The target is an acyl carrier protein from a Puniceicoccaceae bacterium, possibly a single domain of it, and the binder is a nanobody. All structures and binding changes here are computational predictions rather than experimental observations.

Target sequence: MMTLEKFIDNFESTVDGIEPGSLSGQDVFRSLKQWDSLAVLMFIDMVDAEYDVRLSSREMKDAETLGELHALIVSKQQAG

Starting nanobody: QVQLQESGGGLVQPGGSLRLSCAASGRTENILALSWFRQAPGKEREFVATALLRGGSTFYADSVQGRFTVSRDNAKNTVYLQMNSLKPEDTAVYYCAISALLGPRSLEIYWGQGTQVTVSS

Modelled complex:
Amino acid sequence: MMTLEKFIDNFESTVDGIEPGSLSGQDVFRSLKQWDSLAVLMFIDMVDAEYDVRLSSREMKDAETLGELHALIVSKQQAG
Amino acid sequence: QVQLQESGGGLVQPGGSLRLSCAASGRTENILALSWFRQAPGKEREFVATALLRGGSTFYADSVQGRFTVSRDNAKNTVYLQMNSLKPEDTAVYYCAISALLGPRSLEIYWGQGTQVTVSS
Repeated sequence: MMTLEKFIDNFESTVDGIEPGSLSGQDVFRSLKQWDSLAVLMFIDMVDAEYDVRLSSREMKDAETLGELHALIVSKQQAG
Repeated sequence: QVQLQESGGGLVQPGGSLRLSCAASGRTENILALSWFRQAPGKEREFVATALLRGGSTFYADSVQGRFTVSRDNAKNTVYLQMNSLKPEDTAVYYCAISALLGPRSLEIYWGQGTQVTVSS
């Protein structure tokens, strides 16, 4: 079971330039300065590696906040 | 704490429709996502659908895509699952689930007790 805290830790470690511990489940990830095309690719790869979920950029449009992104990923793990 | 109560289950013929409801009470202010799961006898619980609060988008298991629609009525703290074109393989106990933030990086998942859906010719 992957907690929201661990997911956000992984997000912070994956997206270059994010200060560890700075984000919350309420943060809108697309509003982050660091959320560019490279960040998207790195994030998708991390989700595949850590959660065994393949996200598309279209699916990420279904989520606004980090909490929702985590909920989407967990839902896809269970949809499998 | 959040309490969930499912309703709307029942017996229906193949091709029929049902609408499930999930009423939430208690502390509902930090809900992230509203989901439906189901469990048939002798099988593992499987994901059915999720509605995301902020983005407003929905996501469905492949087995129900195009037939089921999830929605939420915020005024009533109620989540719905509209199930159309029902098939015998949709027979299961259906559970609603809510993911809610308890802190900046912490969440809790709340589960209902389930409602039986039986699709039988």

Residues are numbered sequentially along each chain, not by an antibody scheme. The nanobody's framework residues F37 and F47 rest against the end of the target's last helix, around Q78. CDR2 covers target D62 to E68, with binder R54 forming a salt bridge to E64. In CDR3, L101 and P104 meet the target loop at G25, while R105 and L107 reach the first helix. Each candidate is built on and compared with the template, the best design up to that point.

## Candidate 1: L32Q and P104Y

Combining L32Q in CDR1 with P104Y in CDR3 gives a predicted loss. In the template, L32 packs against target G67, and P104 shares a backbone hydrogen bond with target G25. The candidate has no reliable pose. A more polar residue at 32 or a less rigid loop at 104 could be responsible, but the effects cannot be separated.

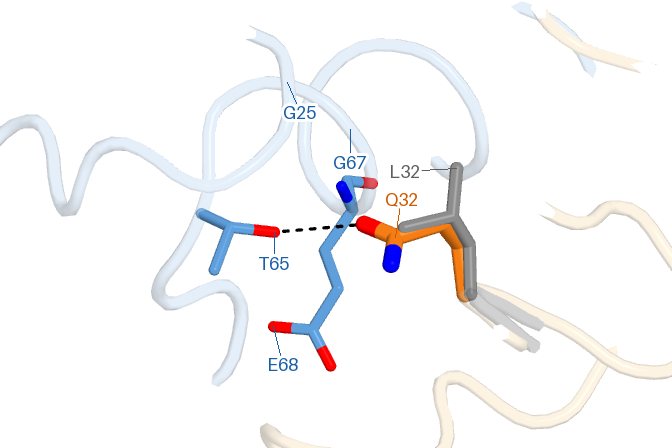
L32Q near target G25, T65, G67 and E68, with the old side chain in gray, the new one in orange and target residues in blue. Only one of the repeated predictions is pictured each time, with dashes for its possible hydrogen bonds; only those that persist from model to model count as bonds in the text.

## Candidate 2: R105S

R105S is predicted to weaken binding greatly. The template's arginine forms salt bridges with target D9 and E12, lies against E5 and I8, and hydrogen-bonds to the backbones of E5 and L23. No dependable pose emerges with serine, which probably lacks the reach and charge to hold this acidic helix.

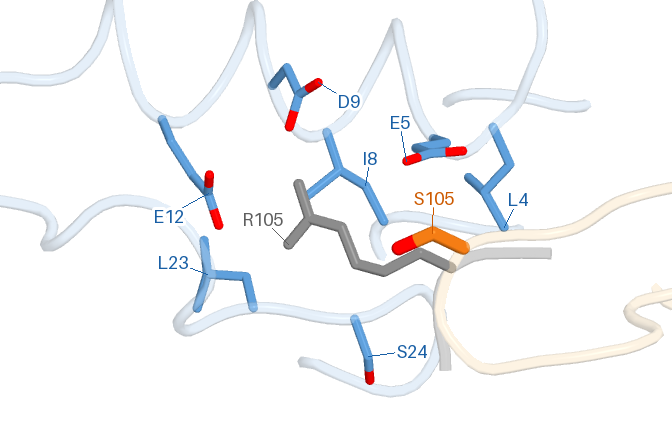
R105S with target E5, I8, D9, E12 and L23.

## Candidate 3: L52K and R105S

Pairing L52K in CDR2 with R105S is a predicted loss. It removes both the arginine and a leucine that packs against target D62, A63 and E68. The loss is smaller than with R105S alone, so lysine may find some benefit in these acidic surroundings, but the pose is too uncertain to show how.

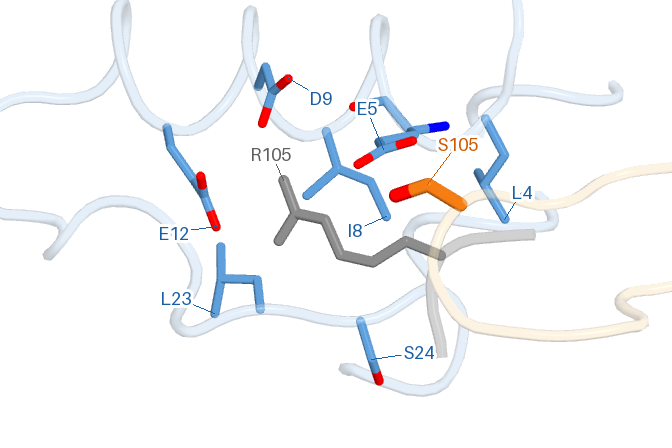
R105S laid onto the template's pose, near target E5, D9 and E12.

## Candidate 4: R105P

A large predicted loss follows R105P. The binding mode is unresolved, but proline has no charge for target D9 and E12. It also lacks an amide hydrogen, which may disrupt backbone pairing with E5.

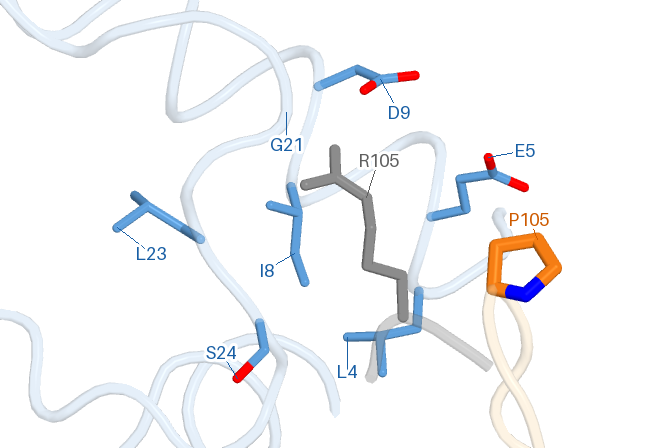
R105P laid onto the template's pose, near target E5, I8, D9 and L23.

## Candidate 5: R105I

R105I is predicted to weaken binding sharply, and the complex cannot be placed with confidence. Isoleucine might pack against target I8, but it cannot replace arginine's salt bridges or side-chain hydrogen bonding.

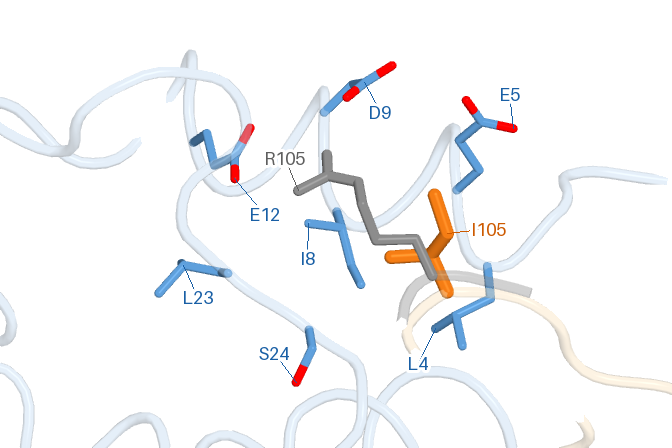
R105I beside target E5, I8, D9 and E12.

## Candidate 6: L53V

L53V in CDR2 leaves predicted binding essentially unchanged. Both leucine and valine only graze target E68, so shortening the side chain appears to cost little and add little. The template stays as it is.

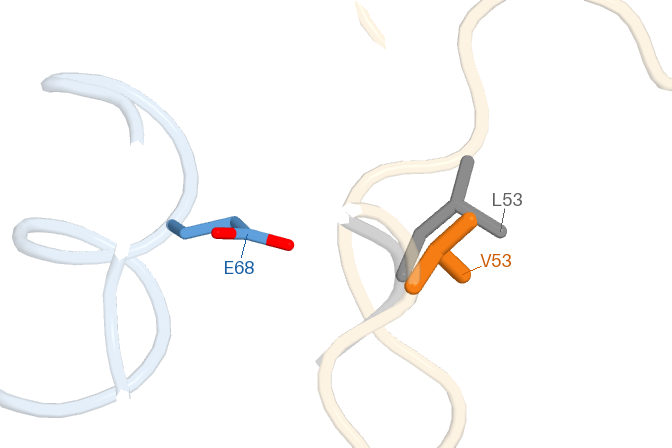
L53V next to target E68.

## Candidate 7: G55N and R105N

Together, G55N and R105N produce no appreciable predicted change. N105 keeps the packing and backbone hydrogen bond with target E5 but gives up arginine's other contacts. In CDR2, N55 bonds to the backbone of target D62, replacing glycine's backbone bond to E68. Binder R54 also shifts, trading its T65 packing and E68 backbone bond for a salt bridge with E68 and a bond to the D62 backbone.

Arginine at 105 is therefore not indispensable in every setting. The rearranged CDR2 may compensate, or asparagine may suit the site better than the other replacements. Neither substitution is tested alone, and neither is kept.

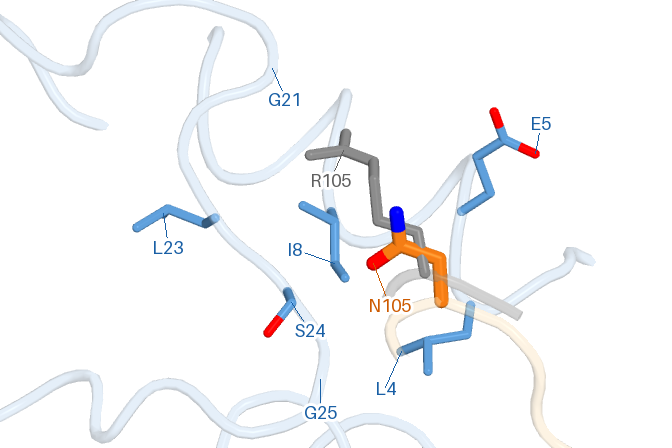
R105N among target L4, E5, I8 and L23.

## Candidate 8: R105L

With R105L, the predicted loss is large and no trustworthy pose remains. Like isoleucine, leucine offers only hydrocarbon to a patch dominated by target E5, D9 and E12. Nonpolar bulk seems a poor replacement for arginine's polar interactions.

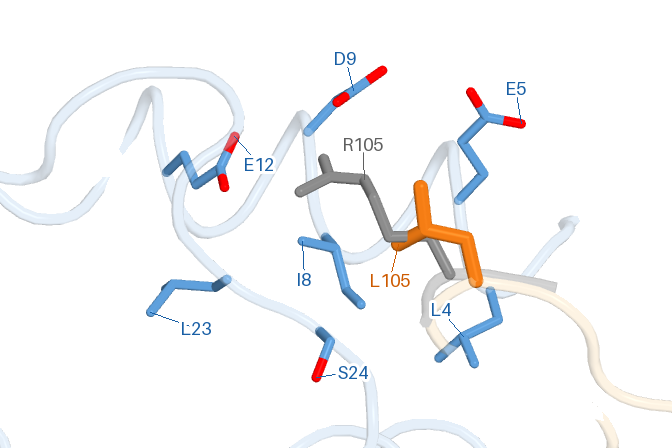
R105L facing target E5, I8, D9 and E12.

## Candidate 9: L32F and L52Y

L32F with L52Y is predicted to bind about as well as the template. F32 packs against target E68 and A71 instead of G67, while Y52 leaves D62, A63 and E68 for L72. Binder R54 gains a salt bridge with E68 but loses its backbone bond there and its T65 contact. The rings apparently exchange one set of contacts for a comparable one, and are not carried forward.

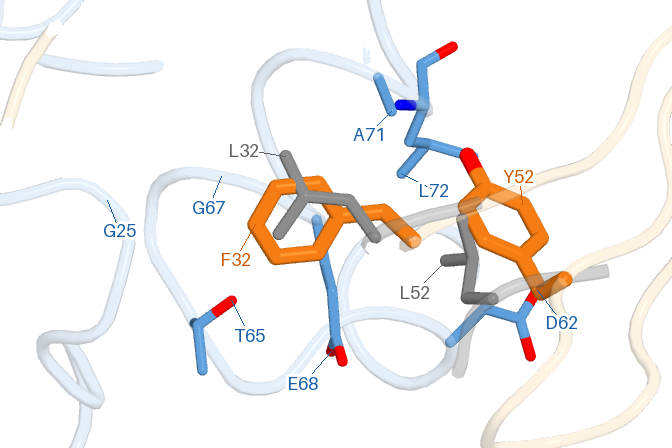
L32F and L52Y around target D62, G67, E68, A71 and L72.

## Candidate 10: R54N

R54N in CDR2 is predicted to weaken binding. Arginine pairs with target E64, packs along T65 and E68, and bonds to E68 through its backbone. The candidate's pose is uncertain, but a short, neutral amide plausibly supplies neither the packing nor the charge.

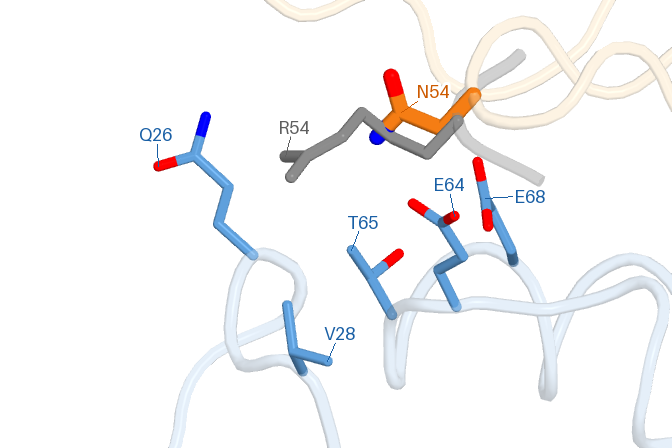
R54N near target E64, T65 and E68.

## Candidate 11: S99F

S99F in CDR3 brings a predicted gain. Serine makes no consistent contact, whereas phenylalanine packs against target A71 and V74 on the last helix. The ring likely covers a hydrophobic patch that serine leaves unused. This candidate becomes the template.

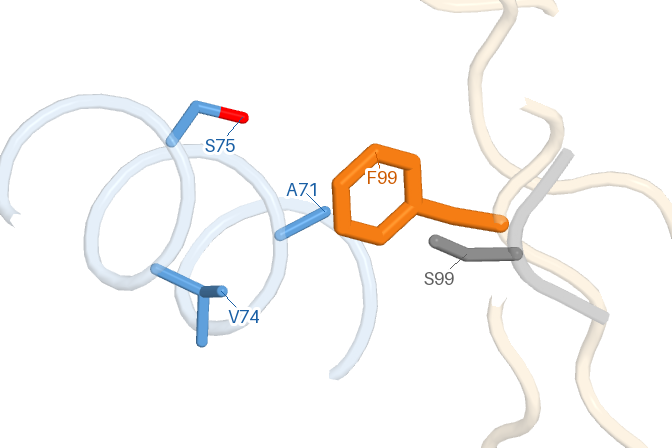
S99F beside target A71, V74 and S75.

## Candidate 12: G55K

G55K is predicted to strengthen binding. In the current template, G55 only brushes target E64 and E68. Lysine lies along E64 and forms a salt bridge with it, a natural match of a long, positive side chain to an acidic loop. K55 joins F99 in the template.

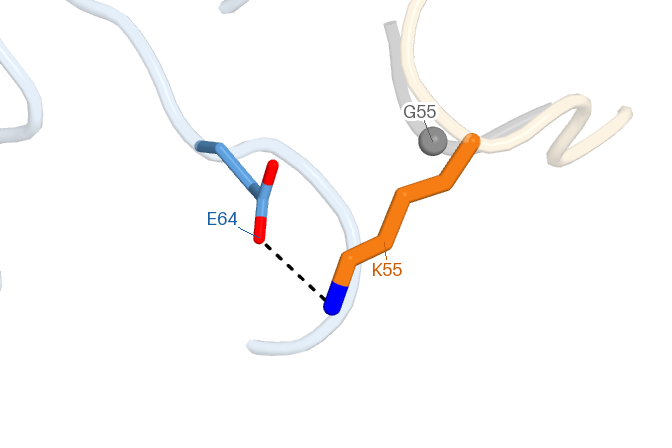
G55K with target E64.

## Candidate 13: L53A and L107N

L53A in CDR2 and L107N in CDR3 together yield a predicted gain. L53 has no stable contact, but A53 hydrogen-bonds to target E68 through its backbone. N107 retains leucine's packing against target L4 and adds a hydrogen bond to H70. Binder R54 regains its backbone bond to E68 and F47 gains one with Q78, while L52 loses contact with L72.

The smaller alanine may let CDR2 settle closer, and asparagine adds a polar partner without sacrificing packing. Their separate contributions are unknown, and both enter the template.

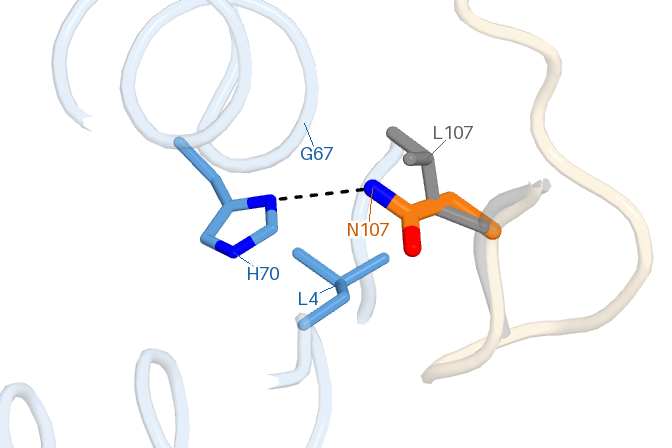
L107N near target L4, G67 and H70.

## Candidate 14: S35F

S35F in CDR1 causes a large predicted loss. Serine scarcely reaches target S75, while phenylalanine packs against A71 and S75. Elsewhere, binder F47 loses its backbone bond with Q78, and binder T58 and F59 lose their hold on target R58. With F99 already on A71, another ring probably crowds the helix and displaces the nanobody.

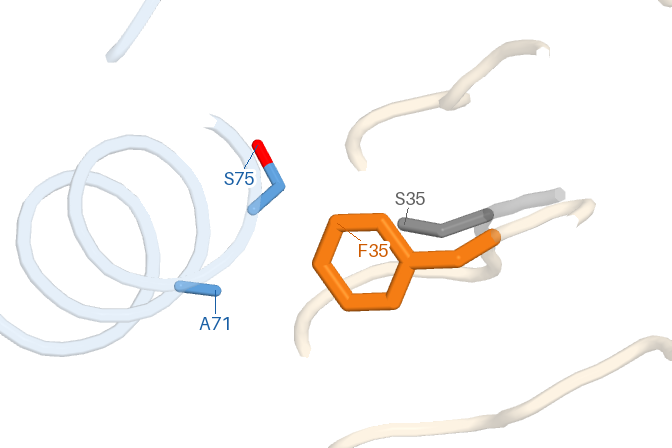
S35F against target A71 and S75.

## Candidate 15: A53W

A53W makes little predicted difference. Tryptophan only skims target E68, without alanine's backbone bond, and binder R54 stops packing on E64. New contacts from binder S35, F47 and T50 to the last helix may offset these losses. The template keeps A53.

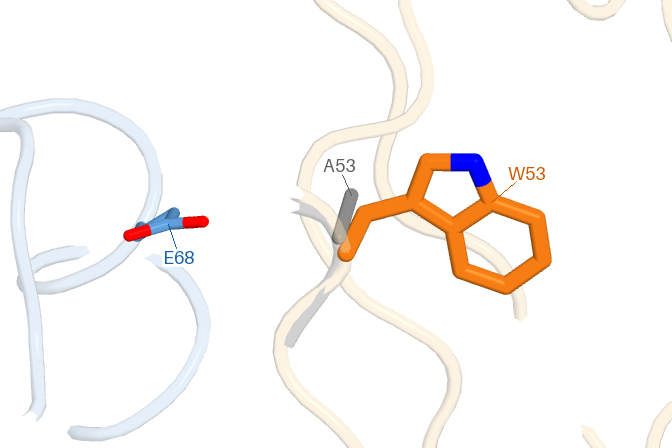
A53W beside target E68.

## Candidate 16: E29D and R54L

E29D in CDR1 with R54L is neutral for predicted binding. Neither residue at 29 contacts the target steadily. L54 preserves arginine's packing on target E64 and backbone bond to E68, and binder S57 gains a bond to the D62 backbone. Leucine may fare better than asparagine did because it packs better, or because K55 now supplies the charge. Neither substitution is retained.

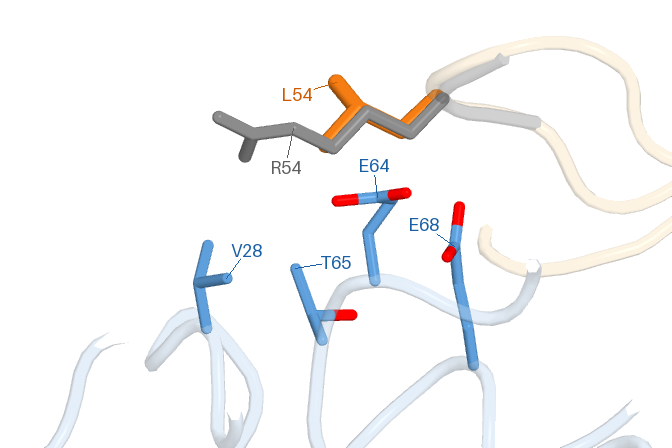
R54L near target V28, E64, T65 and E68.

## Candidate 17: S57P

S57P in CDR2 is predicted to weaken binding substantially. Proline still packs against target D62, but binder A53 and R54 lose their backbone bonds to E68, and F47 loses its bond with Q78. A new bond from binder S35 to S75 does not make up for this. Proline's constrained backbone probably distorts the loop.

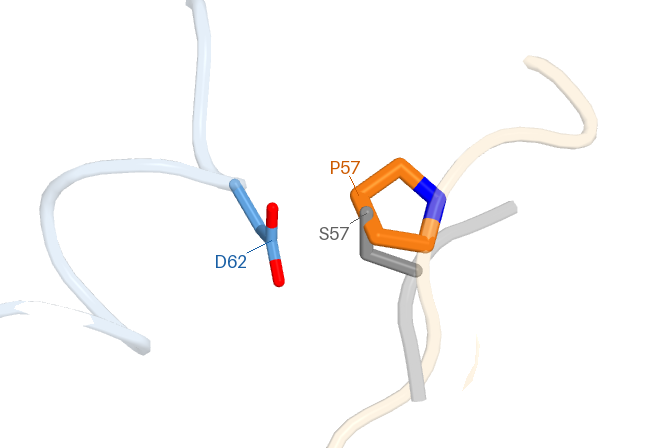
S57P against target D62.

## The resulting design

The best design is candidate 13, carrying L53A, G55K, S99F and L107N. It shows a large predicted gain over the starting nanobody, with a confidently modelled interface.

Final nanobody: QVQLQESGGGLVQPGGSLRLSCAASGRTENILALSWFRQAPGKEREFVATALARKGSTFYADSVQGRFTVSRDNAKNTVYLQMNSLKPEDTAVYYCAIFALLGPRSNEIYWGQGTQVTVSS

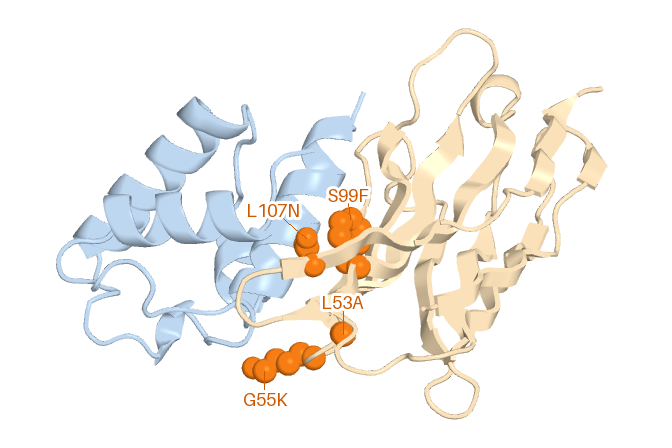
The final complex, with the target in pale blue, the binder in pale orange and side chains that differ from the start as orange spheres.

The predictions favor positive charge at the target's acidic patches: binder R105 for D9 and E12, and K55 for E64. On the last helix they favor an aromatic at binder 99 over A71 and V74, alongside framework F37 and F47 near S75 and Q78. They also favor a CDR2 whose backbone can reach target E68, with a side chain at 54 able to pack on E64. Alanine at 53 and asparagine at 107, which bonds to target H70, are supported as a pair.

The substitutions to avoid are serine, proline or aliphatic residues at 105, phenylalanine at 35 alongside F99, proline at 57, and asparagine at 54, at least without K55. Added bulk is predicted to help where it covers free surface and leaves the surrounding hydrogen bonds intact.